Target: Yae1, N-terminal region, from Methanobrevibacter: MHKGDFIQEYIEEKEEIAMQKGKEEGKKEGREEGIKEGEMKGMKKGEKRGIEKGKEEGRKEGEIKGKIDLIKKQLNNEIISVNIAIKELITMNCETKTISQITGLSEKEIQTITN
Starting design, an antibody Fv with heavy domain VH and light domain VL, each numbered sequentially: VH: DVQLQESGPSLVKPSQTLSLTCSVTGDVSKVNSWSWIRKFPGNRLEYMGFVNDEGVTGYNPSLKSRISITRDTSKNQYYLDLNSVTTEDTATYYCANSRLQYWGQGTLVTVSA VL: DIVLTQSPATLSVTPGNSVSLSCRASQSVDTELHWYQQKSHESPRLLIKYALLRVSGIPSRFSGSGSGTDFTLSINSVETEDFGMYFCQQGFQLPYTFGGGTKLEIK

Every structure and every binding outcome below is computed, not measured in a laboratory.

## Trial 1: VL E32L + G91I

What happens when a charged residue in CDR-L1 and a glycine in CDR-L3 both become greasy, with E32 turned to leucine and G91 to isoleucine?

Result: the pair is predicted to be strongly damaging, and the starting design remains the incumbent. In that design, VL E32 is busy. It packs against the target's S81, V82 and N83, its side chain hydrogen-bonds to the backbone of V82 and N83, and its own backbone also bonds to N83. VL G91 only grazes S81. The model cannot place the new side chains with confidence, so the argument rests on what is given up. Leucine cannot make the side-chain hydrogen bonds of glutamate, which probably hurts, but the two edits came together and their shares cannot be separated.

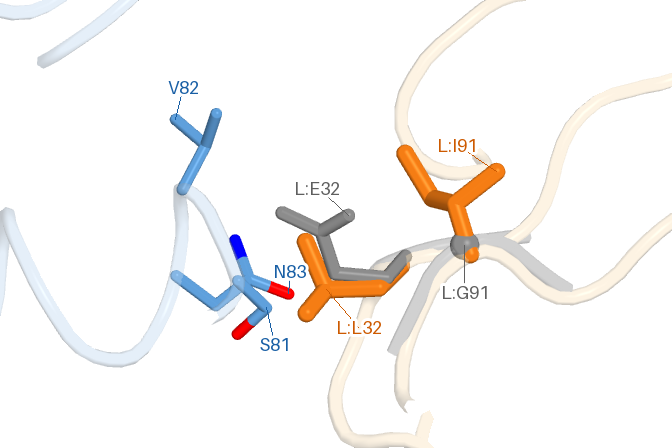
Close-up of VL E32L + G91I, laid onto the earlier design's pose, with old side chains in gray, new ones in orange and the target's S81, V82 and N83 in blue. Only one of the repeated predictions is pictured each time, with dashes for its possible hydrogen bonds; the text follows the consensus of the predictions, so the two can differ.

## Trial 2: VH N52I

In CDR-H2, can asparagine at position 52 give way to isoleucine, a branched hydrocarbon side chain?

Result: this variant is far less likely to bind, by the model, and the incumbent stands. VH N52 hydrogen-bonds through its side chain to the target's N77 and to the backbone of N76. No reliable position emerges for the isoleucine. Since a hydrocarbon side chain can form no hydrogen bonds, the loss of both is the likely reason.

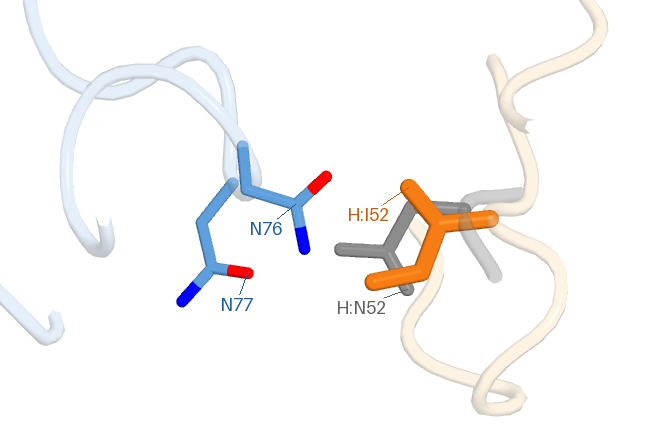
Close-up of VH N52I, laid onto the earlier design's pose, with the target's N76 and N77.

## Trial 3: VH N32D

Asparagine and aspartate are nearly the same size, but aspartate is negatively charged. Does that matter at position 32, in CDR-H1?

Result: the edit is expected to reduce affinity, and it is not carried forward. In the incumbent, VH N32 hydrogen-bonds to the target's N76. The model does not settle on a dependable pose for the aspartate, so the fate of that bond is unclear. With size almost unchanged, the added charge is the natural suspect, though this is an inference.

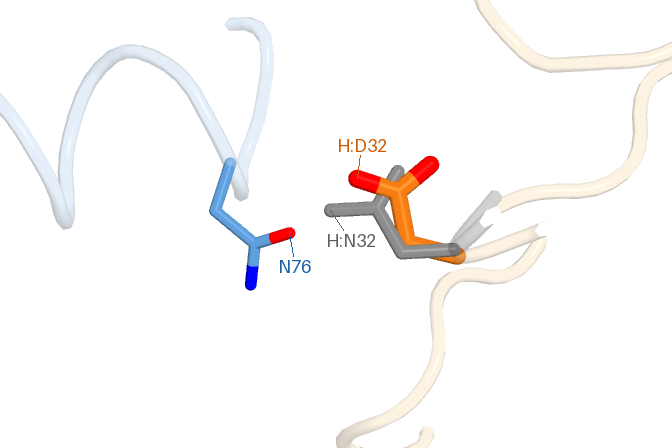
Close-up of VH N32D, with the target's N76.

## Trial 4: VH N32F

What if the same CDR-H1 asparagine becomes phenylalanine, which is large and aromatic?

Result: the change is computed to be highly unfavorable, so the incumbent keeps its asparagine. Again the starting contact is the hydrogen bond from VH N32 to the target's N76, and again the new side chain has no trustworthy placement. The much greater bulk of phenylalanine may simply not fit here.

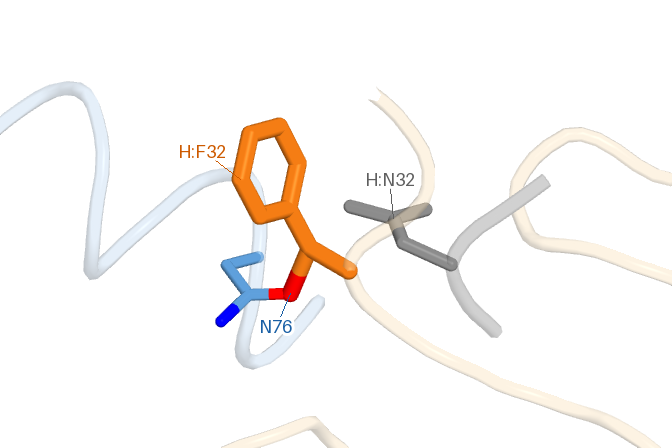
Close-up of VH N32F, with the target's N76.

## Trial 5: VH S98T

In CDR-H3, what does one extra methyl group do when serine 98 becomes threonine?

Result: it is predicted to be advantageous, and S98T joins the incumbent. The contacts do not explain why. Both the old serine and the new threonine only brush the target's E78, and elsewhere VH S33 loses its hydrogen bond to that same E78. The gain is best taken as a computed result without a visible cause.

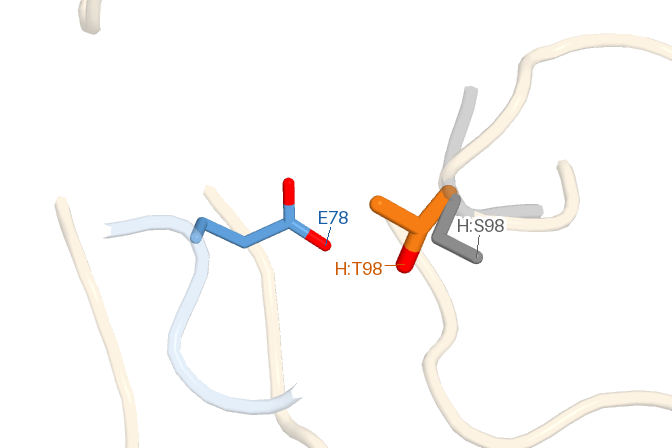
Close-up of VH S98T, with the target's E78.

## Trial 6: VH E54V + VL K49Y

Suppose two charged residues go at once: glutamate 54 of CDR-H2 becomes valine, and lysine 49 of the VL framework becomes tyrosine. Can the interface do without them?

Result: by the model, this variant is much less likely to bind, and neither edit is kept. Each residue holds a salt bridge in the incumbent, VH E54 with the target's K73 and VL K49 with the target's E109. Neither replacement receives a confident position. Valine and tyrosine are uncharged, so both salt bridges must go, which plausibly accounts for the drop. How much each edit contributes is unknown.

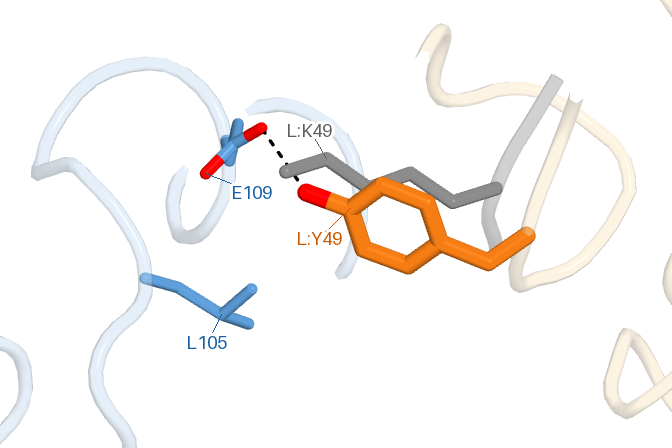
Close-up of VL K49Y, with the target's L105 and E109.

## Trial 7: VH E54L

Now take VH position 54 by itself. Is leucine, longer than valine but still uncharged, acceptable there?

Result: the edit is predicted to be severely damaging, and the incumbent is unchanged. Here VL K49 is untouched, so the penalty belongs to position 54 alone. The glutamate's salt bridge with the target's K73 cannot be made by leucine, and the model offers no firm pose for the new residue. Loss of the opposite charge facing a lysine is the likely reason.

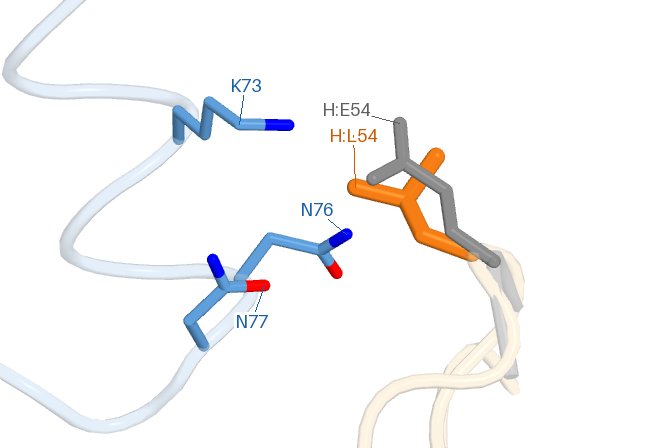
Close-up of VH E54L, laid onto the earlier design's pose, with the target's K73, N76 and N77.

## Trial 8: VH S33T

Serine to threonine again, this time at position 33 in CDR-H1. Does the additional methyl group help here?

Result: it is expected to reduce affinity, and the serine stays. Locally the picture looks richer: VH S33 merely grazes the target's E78 in the incumbent, whereas T33 packs against E78 and hydrogen-bonds to it. VL L52 also gains packing on T112. On the other side of the ledger, VL T31 and VL E32 both lose backbone hydrogen bonds to the target's N83. Those distant losses may outweigh the local gains, a reminder that a better-looking contact need not mean a better design.

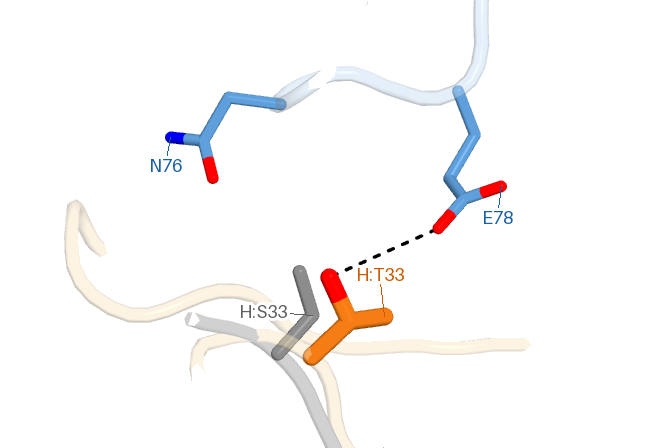
Close-up of VH S33T, with the target's N76 and E78.

## Trial 9: VL E32T + K49Y

Threonine is polar but shorter than glutamate, and uncharged. How does it fare at VL position 32 when framework K49 becomes tyrosine in the same variant?

Result: the combination is computed to be strongly unfavorable, and the incumbent holds. VL E32 still packs on the target's S81, V82 and N83 and hydrogen-bonds to the backbone of V82 and N83, while VL K49 keeps its salt bridge with E109. Neither new side chain can be placed with confidence. Both edits remove a charge, which may be the common fault, but the variant cannot say which one matters more.

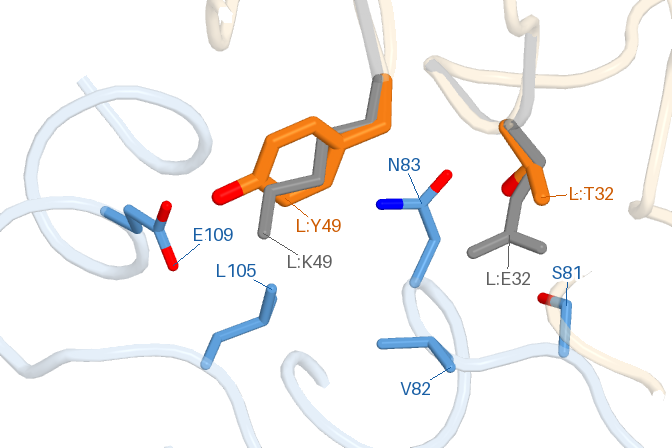
Close-up of VL E32T + K49Y, laid onto the earlier design's pose, with the target's S81, V82, N83, L105 and E109.

## Trial 10: VL F92R

In CDR-L3, can phenylalanine 92 be exchanged for arginine, trading an aromatic ring for a long, positively charged chain?

Result: the edit is predicted to be advantageous, and F92R enters the incumbent. Arginine keeps the packing on the target's I84, plausibly through the hydrocarbon part of its side chain. The rest is mixed. R92 lies near K87, which carries the same charge, and VL D30 no longer packs on N83, while VL L52 gains packing on T112. These contacts show how the swap can be accommodated, but not why it should be an improvement.

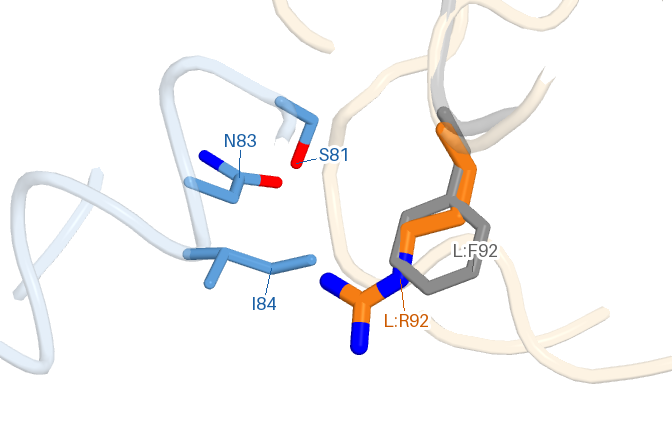
Close-up of VL F92R, with the target's S81, N83 and I84.

## Trial 11: VH N32P

What does proline do at VH position 32, where it brings a compact, uncharged ring?

Result: it is expected to be tolerated, with no clear change in either direction, so the incumbent keeps N32. By this stage the asparagine only skims the target's N76 and no longer hydrogen-bonds to it, and proline does the same. With so little contact to lose, a small neutral replacement probably costs little.

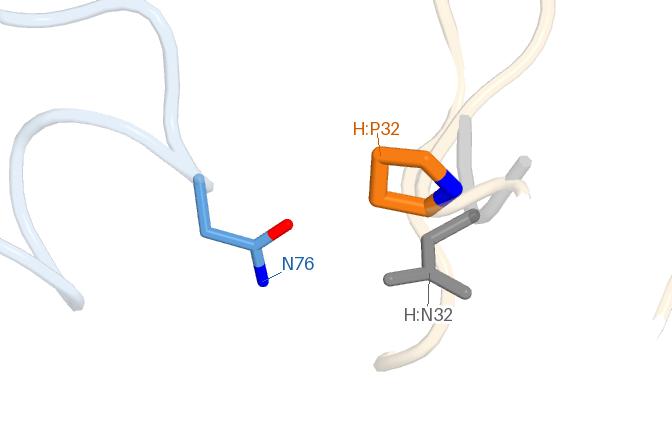
Close-up of VH N32P, with the target's N76.

## Trial 12: VH V56M

Would a longer, more flexible hydrophobic side chain serve better at position 56 in CDR-H2, with methionine in place of valine?

Result: the variant is less likely to bind, by the model, and the valine is retained. Both residues pack on the target's N77, so the direct contact survives. What disappears is the packing of neighboring VH F50 on N77. The longer methionine may be crowding out F50.

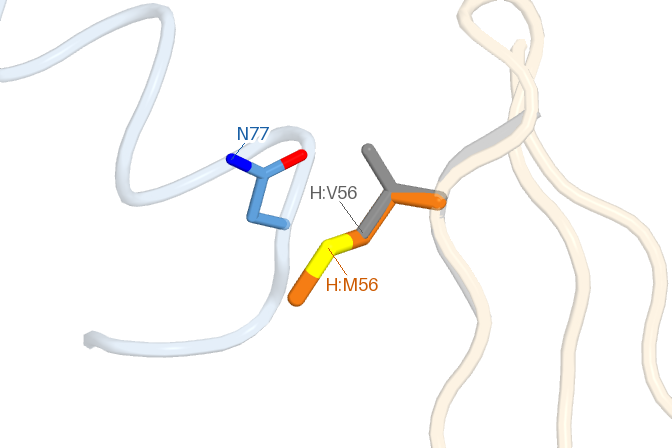
Close-up of VH V56M, with the old binder laid onto the new pose and the target's N77.

## Trial 13: VL L53A

In CDR-L2, how much of leucine 53 is needed? Alanine cuts the side chain back to a single methyl group.

Result: the edit is predicted to be heavily damaging, and the incumbent stays as it is. VL L53 packs on the target's E109, T112 and I113, whereas A53 just touches E109. VL T31 and E32 also lose their backbone hydrogen bonds to N83, and E32 its packing on V82. Alanine is probably too small to fill the space leucine occupied.

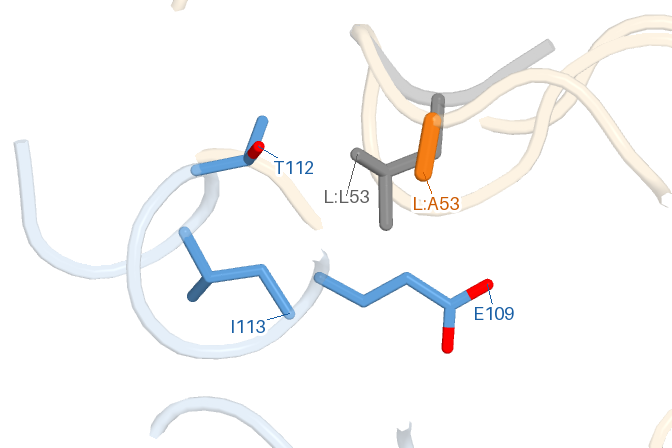
Close-up of VL L53A, with the target's E109, T112 and I113.

## Trial 14: VL E32D + G91A

Consider a gentler pair at two VL positions: glutamate 32 shortened to aspartate, which keeps the negative charge, and glycine 91 given a methyl group as alanine. What follows?

Result: together they are expected to enhance affinity, and both edits join the incumbent. D32 still hydrogen-bonds to the target's S81 and to the backbone of N83, and still packs on S81 and N83, but it gives up its contacts with V82. A91, like G91, barely meets S81. Elsewhere VH R99 forms a salt bridge with E78 and VL L52 packs on I113, while VL T31 loses a backbone hydrogen bond to N83. The new salt bridge is a plausible source of the gain, but this variant alone cannot divide credit between the edits.

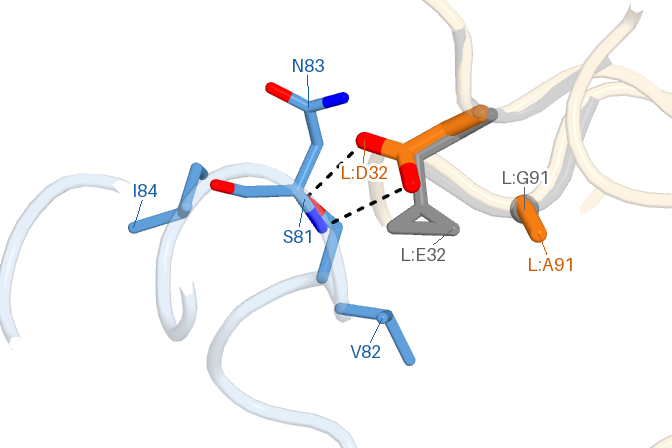
Close-up of VL E32D + G91A, with the old binder laid onto the new pose and the target's S81, V82, N83 and I84.

## Trial 15: VL D32E

With A91 kept in place, what if position 32 goes from aspartate to glutamate?

Result: the edit is computed to be unfavorable, so D32 remains. Glutamate regains a hydrogen bond to the backbone of the target's V82 and keeps the contacts with S81 and N83, yet VL L52 loses its packing on I113. The charge is the same in both, so the extra length of glutamate is the likely problem. This comparison isolates position 32 and favors aspartate, at least beside A91.

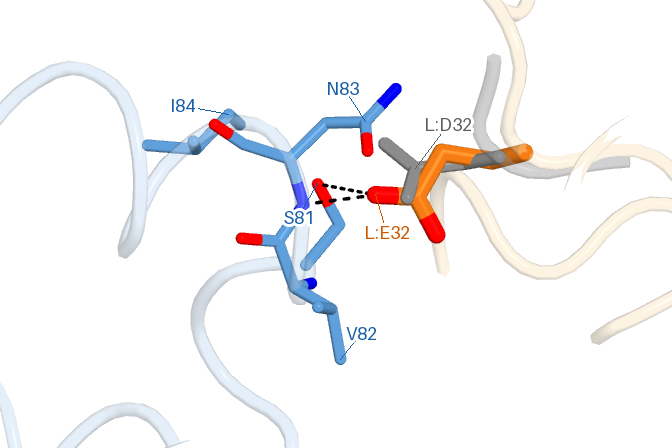
Close-up of VL D32E, with the target's S81, V82, N83 and I84.

## Trial 16: VH N32P

The incumbent has changed since proline was tried at VH position 32. Does N32P behave differently in this setting?

Result: it is predicted to be neutral, and N32 stays. The asparagine only skims the target's N76, and the proline makes no lasting contact at all. Little seems to depend on this side chain's touch, which would explain the indifference.

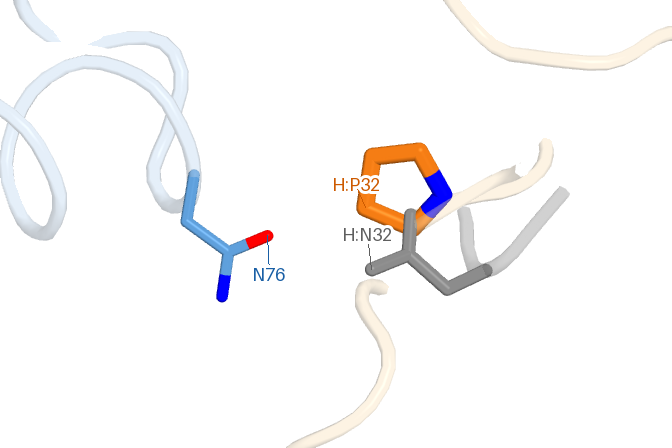
Close-up of VH N32P in the updated incumbent, with the target's N76.

## Trial 17: VH D53N + VL L52I

Two modest swaps, one in each domain: aspartate 53 of CDR-H2 loses its charge as asparagine, and leucine 52 of CDR-L2 becomes its isomer isoleucine. Do they shift the balance?

Result: the pair is computed to be tolerated, about level with the incumbent, which is left as it was. VH D53 hydrogen-bonds to the target's N76, and N53 has no steady contact. VL I52 still packs on T112 and I113, as expected for a side chain of equal size and greasiness. VL D32 loses packing on S81, and VL Y50 on I113. Because the edits arrived together, a small cost from one could be hidden by a small benefit from the other.

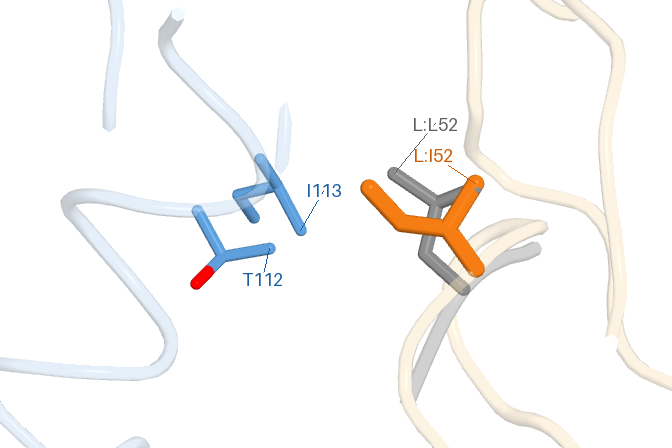
Close-up of VL L52I, with the target's T112 and I113.

## The overall best

The best design is the incumbent from trial 14, carrying VH S98T and VL E32D + G91A + F92R. It is predicted to be far better than the starting design, and its modelled interface is a confident one.

Final design: VH: DVQLQESGPSLVKPSQTLSLTCSVTGDVSKVNSWSWIRKFPGNRLEYMGFVNDEGVTGYNPSLKSRISITRDTSKNQYYLDLNSVTTEDTATYYCANTRLQYWGQGTLVTVSA VL: DIVLTQSPATLSVTPGNSVSLSCRASQSVDTDLHWYQQKSHESPRLLIKYALLRVSGIPSRFSGSGSGTDFTLSINSVETEDFGMYFCQQARQLPYTFGGGTKLEIK

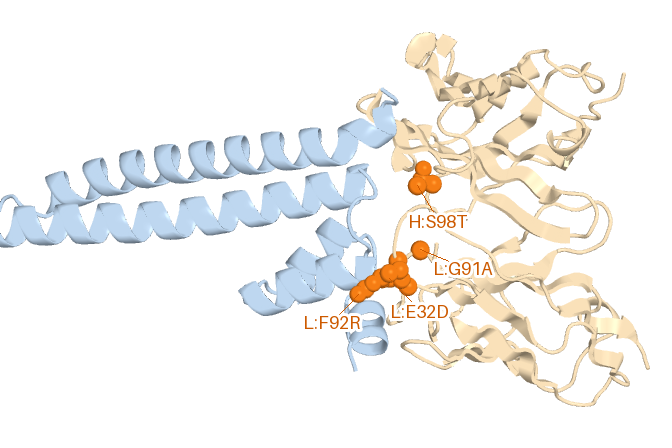
The whole final complex, with the target in pale blue, the binder in pale orange and the side chains that differ from the start as orange spheres.

## What this target wants from a binder

The predictions favor a binder that matches the polar and charged surface of Yae1 on the VH side. At VH 52, a side chain able to hydrogen-bond to N76 and N77 is favored over isoleucine. At VH 54, a negative charge facing K73 looks essential, since leucine alone is heavily penalized. VH 56 prefers compact valine to methionine, and VH 33 prefers serine to threonine. VH 32 accepts proline, but aspartate and phenylalanine are best avoided there. Threonine is favored at VH 98, for reasons the contacts leave open.

On the VL side, position 32 wants a short, negatively charged side chain near S81 and N83: aspartate is favored over glutamate. Leucine and threonine look poor, though each was tried with a second edit. Position 53 needs a large hydrophobic side chain against T112 and I113, and alanine is too small. Position 52 also packs there, and isoleucine seems acceptable. Arginine is favored at 92, where it still packs on I84. Lysine at 49 pairs with E109 and is probably worth keeping, but its loss was never tested alone. The value of alanine at 91 is likewise unproven by itself.

The broad caution is to avoid replacing a hydrogen-bonding or charge-paired residue with a greasy one, and to judge an edit by the whole interface, not just by the contact it changes.